Side-chain choices for an antibody against an acyltransferase

The target is an acyltransferase, or possibly one domain of it, and the binder is an antibody Fv with chains VH and VL.

Target sequence: MKVHGPTELSASTHLGRNVNFNGLRVNGTGTLRIGDNFHSGEDCLIVTQNHRYHGEALPYDANYDLLPVTVGDNVWFGSRVTVLGGVTIGEGAIVQAASCVVKDVPAGAIVGGHPASQFSERDMAHYERLKSEDRFH

Starting design: VH: QVQLVQSGAEVKKPGASVKVSCKAFGYTFTTGFLHWVRQAPGQGLEWVGWINPKNGDTNYAQKFQGRVTMTRDTSISTAYMELSRLRSDDTAVYYCARGGGESGALAIWGQGTMVTVSS VL: DIQMTQSPSSVSASVGDRVTIACRASESLFIFVNWYQQRPGKAPQLLIYADDNLQSGVPSRFSGSGSGTDFTLTINSLQPEDFATYYCQQAFGVIFTFGGGTKLEIK

Predicted complex (target, then binder):
């Protein structure tokens, strides 16, 4: 694991090998799984829980709904990416900087915006060749 | 060599439709989204929309919603843009271009197809 | 759709001059502005992607800068081949928008 900027992970965070953070904060105690060779830009946020707003107090009560997040192998987040809870980000996905991920991201997709949607994708033949040759940064 | 080759010039009357093709060479067609950009004579570039060749998903500029349809045929590595209910201000050169990466930049452009709408 | 306001619409300059072209977005783009050059009768060519990254083969006299809503393209020491029209393009998210263009003419 390499850390090149302010990073705050939860006790419920599970990391693969060769992960790199230029700055990523996890908010919540829901499970976060990050695969191998993940890279984040600066000032990223992953949310793994919501306050319970349908309970006994306003604007929310003392309880949380846990919303796990899974990030596959070889994923790259641009700077200032936010991920909301309960999503799966497929292997090889790229999240455009300054985007907000609110739903699942398919493997190899390049997504952007707030909310983020796919606007491009990897050349998967090229991706699979590099992967089979162990060509990781 | 990566290349996009477009169909030839078209002359149409108002109210007709036109369908422009864009054939890809030198890369796997289902990788990278194809964009359509038009340019009226003496005017600037105007983004029309894109198609994902893998699954056929599209996004169009608001101006063209309801008049443009983008399709593709993966068996011949060809994308299409069809514009209906043509009017004289649709006269333009229509380009296809390949976008990619996190930037969405259009690094590869077709040669353009002139569409003239006149009575 | 995000609006892109490009200025000036035209500029006259001499070989060797420094020229700056501006684009302003109606919403923050972070860094996702691309710049294109179009010579008369030709398809556009990518110059700069994601604010300040030079496309392969583009001379170093071209540079981009900015973030958020305000972006610039700078051409240092103009050459005869630089007299063309320049476009910015926003590429944040799934909808793309071009600026109105800046025609660079020889003085």
């Amino acid at each position: 694991m390499k850390v090149h900027g302010p990073t705050e992970l939860s006790a419920s965070t599970h990391l693969g090998r060769n992960v790199n953070f230029n700055g990523l904060r996890v908010n919540g105690t829901g499970t976060l799984r990050i695969g191998d060779n993940f890279h984040s830009g600066e000032d990223c946020l992953i949310v793994t829980q919501n306050h319970r707003y349908h309970g006994e107090a306003l604007p929310y009560d003392a309880n949380y709904d846990l919303l796990p997040v899974t990030v596959g192998d070889n994923v790259w987040f641009g700077s200032r990416v936010t991920v909301l809870g309960g999503v799966t980000i497929g292997e090889g996905a790229i999240v455009q900087a300054a985007s907000c991920v609110v739903k699942d991201v398919p493997a190899g997709a390049i997504v952007g915006g707030h909310p983020a949607s796919q606007f491009s994708e990897r050349d998967m033949a090229h991706y699979e060749r590099l992967k089979s040759e162990d060509r990781f940064h | 060599q990566v290349q996009l080759v477009q169909s030839g010039a078209e002359v149409k009357k108002p109210g007709a439709s036109v369908k422009v093709s864009c054939k890809a060479f030198g890369y796997t067609f289902t990788t990278g989204f194809l964009h359509w950009v038009r340019q009226a004579p003496g005017q600037g570039l105007e983004w029309v929309g894109w198609i994902n060749p893998k699954n056929g998903d599209t996004n169009y500029a608001q101006k063209f919603q309801g008049r443009v349809t983008m399709t593709r045929d993966t068996s011949i590595s060809t994308a299409y843009m069809e514009l209906s209910r043509l009017r004289s201000d649709d006269t333009a050169v229509y380009y296809c271009a390949r976008g990619g990466g996190e930037s969405g930049a259009l690094a590869i452009w077709g040669q353009g197809t002139m569409v003239t709408v006149s009575s | 759709d995000i609006q892109m306001t490009q200025s000036p619409s035209s500029v006259s300059a001499s070989v060797g001059d420094r020229v700056t072209i501006a684009c302003r977005a109606s919403e923050s783009l972070f860094i996702f502005v691309n710049w294109y050059q179009q010579r008369p009768g030709k398809a556009p060519q990518l110059l700069i992607y994601a604010d300040d990254n030079l496309q392969s083969g583009v001379p170093s006299r071209f540079s981009g800068s900015g973030s958020g809503t305000d972006f610039t393209l700078t051409i240092n020491s103009l050459q005869p081949e630089d007299f063309a029209t320049y476009y910015c393009q926003q590429a944040f998210g799934v909808i793309f928008t071009f600026g109105g263009g800046t025609k660079l003419e020889i003085k």

The target site combines strand residues I110, G112 and Q118 through E121 with loop residues including W76, S79, R80, I94, Q96 through S99 and G113. Numbering is sequential along each chain and follows no antibody scheme. All structures and binding outcomes here are computed, not measured. Each candidate is made from, and compared with, the best design so far, called the baseline.

1. The first candidate combines VH N52→L and G101→Y. VH N52 grazes target Q118, while VH G101 lies just within reach of target I110, F119 and S120. This binder is predicted to be far weaker than the baseline, which stays. No reliable bound structure emerges, so crowding by the tyrosine is only a possible explanation.

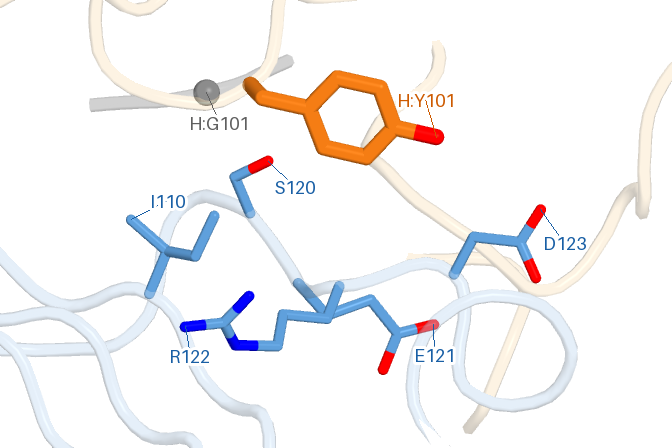
VH G101→Y is overlaid on the baseline pose, with the old residue gray, the new one orange and target I110 and S120 through D123 blue. The close-ups each come from a single predicted structure, whose polar contacts are dashed; the text follows the consensus of the predictions, so the two can differ.

2. VH G99→E replaces a CDR-H3 glycine that has no persistent target contact. The mutation weakens predicted affinity and is dropped. The candidate cannot be placed with confidence, so contacts offer no explanation; the loop may need glycine's flexibility or small size.

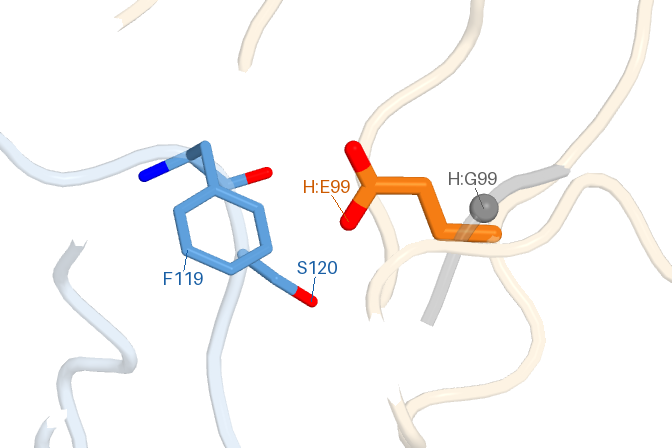
VH G99→E is overlaid on the baseline pose near target F119 and S120.

3. VH F33→Y comes with VL A91→V. The phenylalanine rests against target Q118, F119 and S120, and the alanine's backbone hydrogen-bonds to target Q96. The pair leaves predicted affinity about unchanged, and the baseline stays. The tyrosine still covers target F119 and S120, while the valine keeps the backbone bond and reaches target F119. Elsewhere, packing is both gained and lost, so the changes may offset one another.

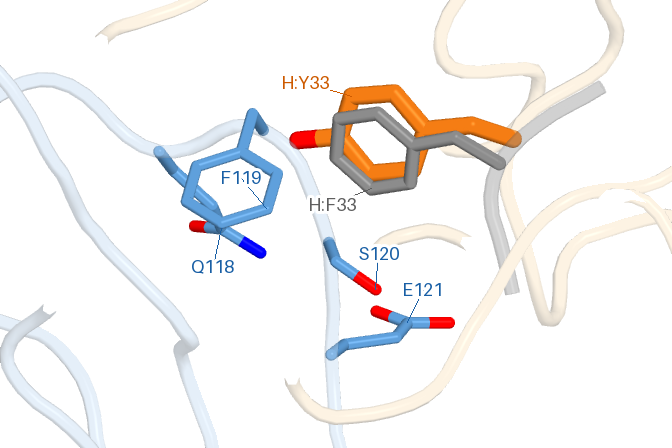
VH F33→Y is shown with target Q118 through E121.

4. VL F30→E is paired with VL V94→G. The phenylalanine lies against target S79, R80 and A97, and the valine against target S117. Modelled target engagement is greatly improved, and this candidate becomes the baseline. The glutamate keeps the contact with target A97, hydrogen-bonds to S79 and forms a salt bridge with R80; the glycine only brushes target F119. A carboxylate plausibly suits this polar, positive patch better than a phenyl ring, although neither mutation is tested alone.

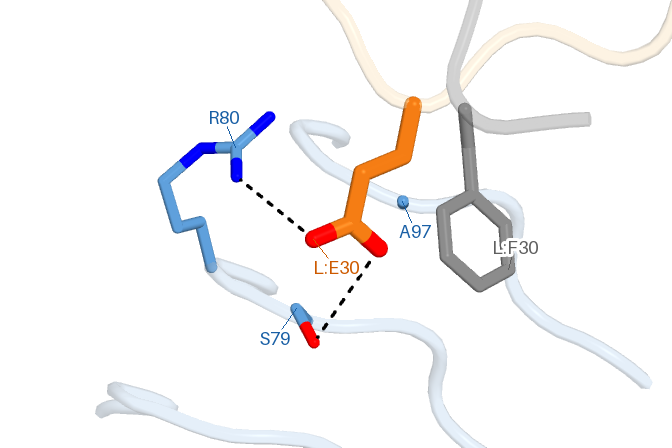
VL F30→E is shown with target S79, R80 and A97, with the earlier binder overlaid on the new pose.

5. VH F33→E and W50→Y change two aromatic residues, the first contacting target Q118 through S120 and the second target F119. The resulting binder is predicted to be far weaker and is set aside. Both new residues touch target F119, and the tyrosine hydrogen-bonds to the backbone of target Q118. However, the salt bridges from VH K54 to target E121 and from VL E30 to target R80 disappear. Reduced aromatic packing may unsettle the wider interface.

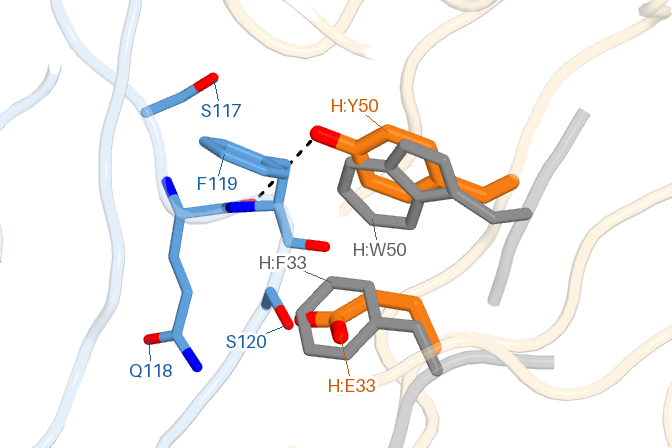
VH F33→E and W50→Y are shown with target S117 through S120.

6. This candidate carries VL L29→I, F32→L and Q55→E. In the baseline, VL L29 skims target R80 and A98, and the other two make no lasting target contact. The mutations improve predicted affinity, and all three enter the baseline. The isoleucine only grazes target R80, A97 and A98, and the others still lack steady contacts, so the interface does not explain the gain.

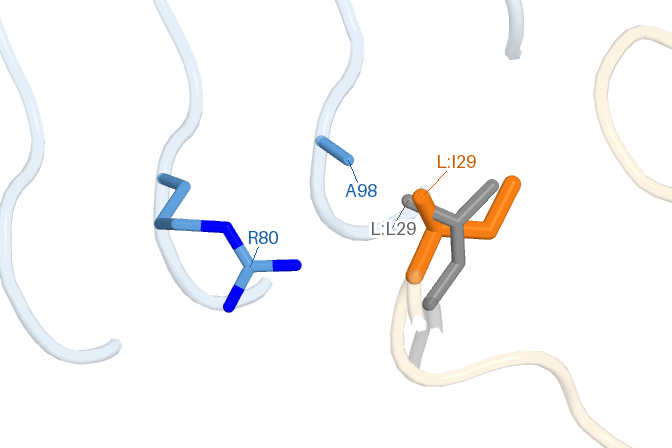
VL L29→I is shown with target R80 and A98.

7. VH T30→R, G32→N and F33→R all fall in CDR-H1. The threonine lightly touches target E121, the glycine's backbone hydrogen-bonds to it, and the phenylalanine covers target Q118 through S120. Together the mutations lower predicted affinity sharply, and the baseline stays. No dependable pose results. Losing the ring or distorting the loop could be responsible, and added positive charge near target E121 apparently does not compensate.

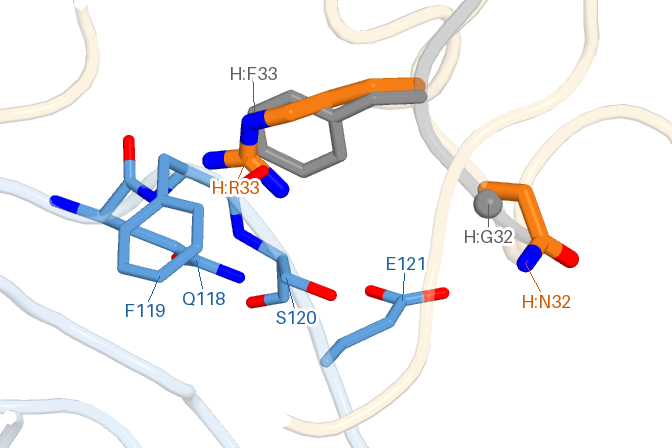
VH F33→R and G32→N are overlaid on the baseline pose beside target Q118 through E121.

8. VH E102→I changes a CDR-H3 glutamate that now leans on target W76. Modelled engagement improves, and the mutation joins the baseline. The isoleucine keeps that contact and also reaches target I94. A branched hydrocarbon probably matches these nonpolar side chains better than a carboxylate, which is costly to remove from water.

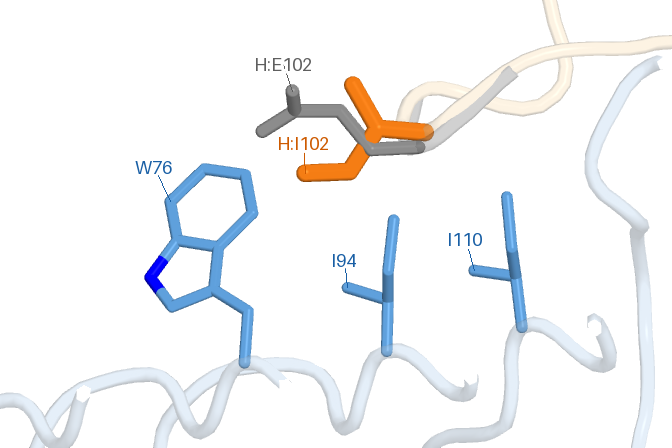
VH E102→I is shown with target W76, I94 and I110.

9. VH G32→Y accompanies VL I29→T. The glycine bonds through its backbone to target E121, and the isoleucine brushes target R80. This binder is expected to be weaker than the baseline and is not kept. The tyrosine loses the hydrogen bond and only grazes target D123, while the threonine has no consistent contact. The lost bond is a likely cause, though either mutation could contribute.

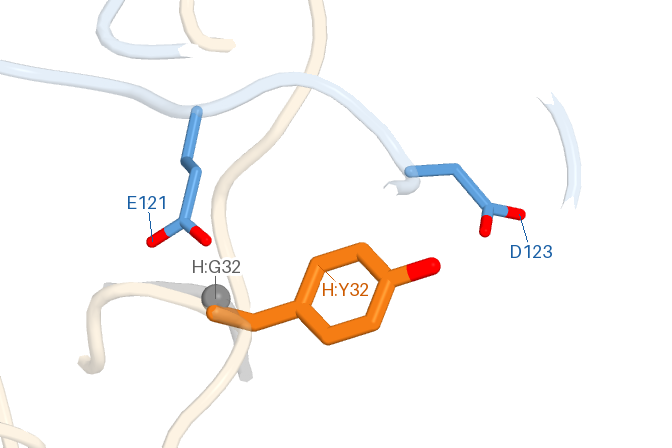
VH G32→Y is shown with target E121 and D123.

10. VH G100→F and I102→E are combined with VL I29→T. VH G100 skims target S120, VH I102 sits against target W76 and I94, and VL I29 grazes target R80. The combination weakens predicted affinity, so the baseline stays. The phenylalanine meets target R122 and D123, and VH G101 gains a backbone-to-backbone bond with target E121, but the glutamate retains only target W76. The loss of nonpolar packing may outweigh the additions.

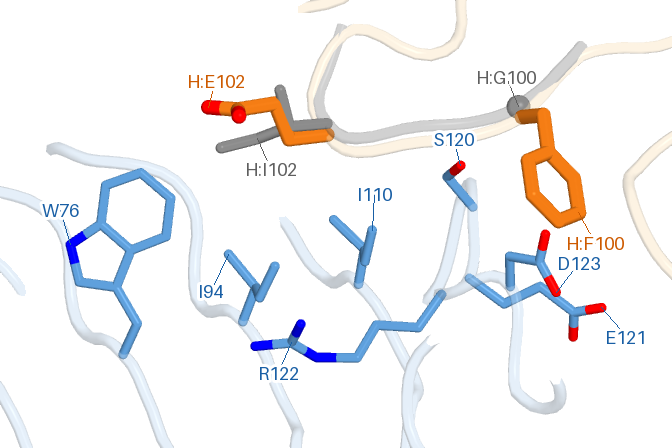
VH I102→E and G100→F are shown with target W76, I94, I110 and S120 through D123.

11. VH G101→I comes with VL I29→T and E30→D. The glycine's backbone hydrogen-bonds to target S120, the isoleucine brushes target R80, and the glutamate pairs with that arginine while touching target A97. These mutations lower predicted affinity greatly and are dropped. The bound arrangement is uncertain. A branched residue may strain CDR-H3, and the shorter aspartate may reach the arginine less easily.

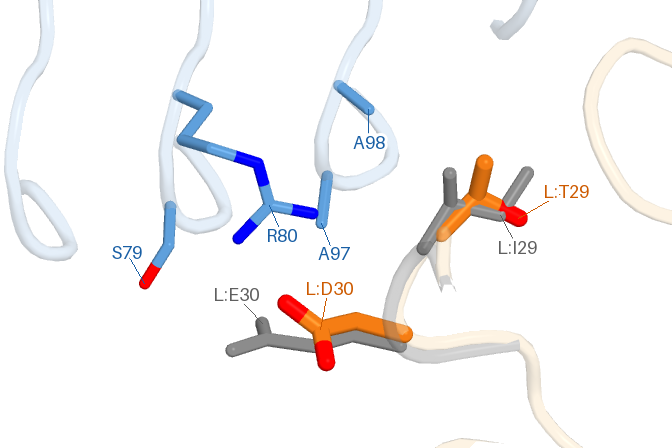
VL E30→D and I29→T are overlaid on the baseline pose near target S79, R80, A97 and A98.

12. VH G101→D and I102→Y replace the glycine bonded to target S120 and the isoleucine resting on target W76 and I94. Modelled engagement is greatly reduced, and the baseline stays. The aspartate preserves the backbone bond, and the tyrosine contacts target W76 and I110 but no longer I94. The cost may come from partly burying a charge or from the larger ring's fit.

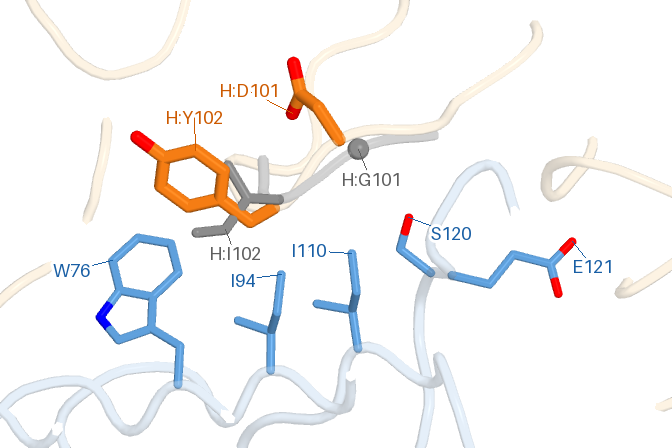
VH I102→Y and G101→D are shown with target W76, I94, I110, S120 and E121.

13. VH G32→Y now appears alone, replacing the glycine whose backbone bonds to target E121. The binder is predicted to be weaker than the baseline and is set aside. Again the bond gives way to a glancing contact with target D123. This mutation is thus enough to cause a loss without VL I29→T, perhaps because glycine permits the backbone shape that the bond needs.

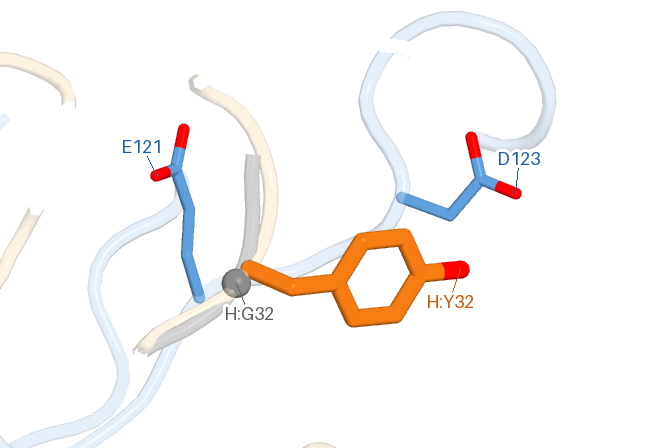
The single mutation VH G32→Y is shown with target E121 and D123.

14. VL G93→D changes a CDR-L3 glycine whose backbone hydrogen-bonds to target Q96. The mutation weakens predicted affinity and is not kept. The bond survives and others form elsewhere, but the aspartate now lies against target G113, which VL F92 no longer contacts. Trading aromatic packing for a charged group there may explain the loss.

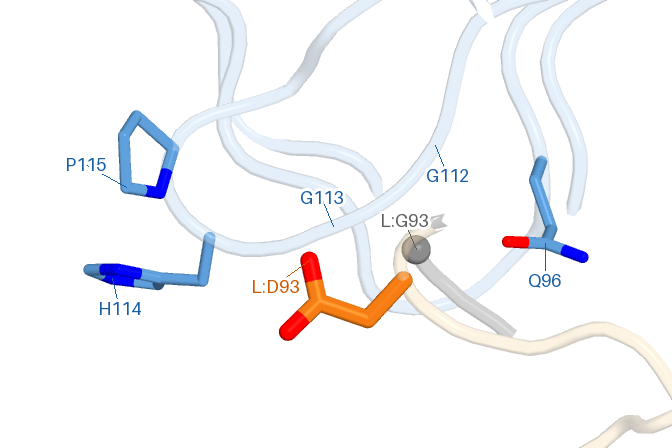
VL G93→D is shown with target Q96 and G112 through P115.

The best design overall is candidate 8, which is predicted to bind far better than the start and has a confidently modelled interface. It carries VH E102→I with VL L29→I, F30→E, F32→L, Q55→E and V94→G.

Final design: VH: QVQLVQSGAEVKKPGASVKVSCKAFGYTFTTGFLHWVRQAPGQGLEWVGWINPKNGDTNYAQKFQGRVTMTRDTSISTAYMELSRLRSDDTAVYYCARGGGISGALAIWGQGTMVTVSS VL: DIQMTQSPSSVSASVGDRVTIACRASESIEILVNWYQQRPGKAPQLLIYADDNLESGVPSRFSGSGSGTDFTLTINSLQPEDFATYYCQQAFGGIFTFGGGTKLEIK

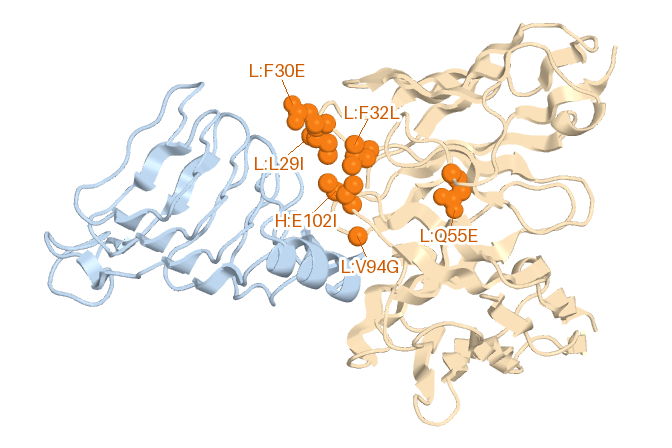
The final complex is shown with the target pale blue, the binder pale orange and side chains that differ from the start as orange spheres.

Against the target's loops, the predictions favor a branched nonpolar residue at VH 102, facing target W76 and I94; this is the only gain traced to a single mutation. They also favor glutamate at VL 30, opposite target R80, though it arrives together with VL G94. VL F92 supplies aromatic packing against target Q96, A98 and G113.

Along the target's strand, the favored design places aromatic VH F33 and W50 over target Q118 and F119, and positive VH K54 beside target E121. Tyrosine appears tolerable at VH 33, whereas candidates with a charge there, among other mutations, fare far worse.

Finally, the predictions favor keeping glycine at VH 32, VH 101 and VL 93, whose backbones bond to target E121, S120 and Q96 respectively, and at VH 99. The case for VH 101 rests only on combined mutations. Bulky or charged replacements for these glycines are disfavored, even when new contacts appear.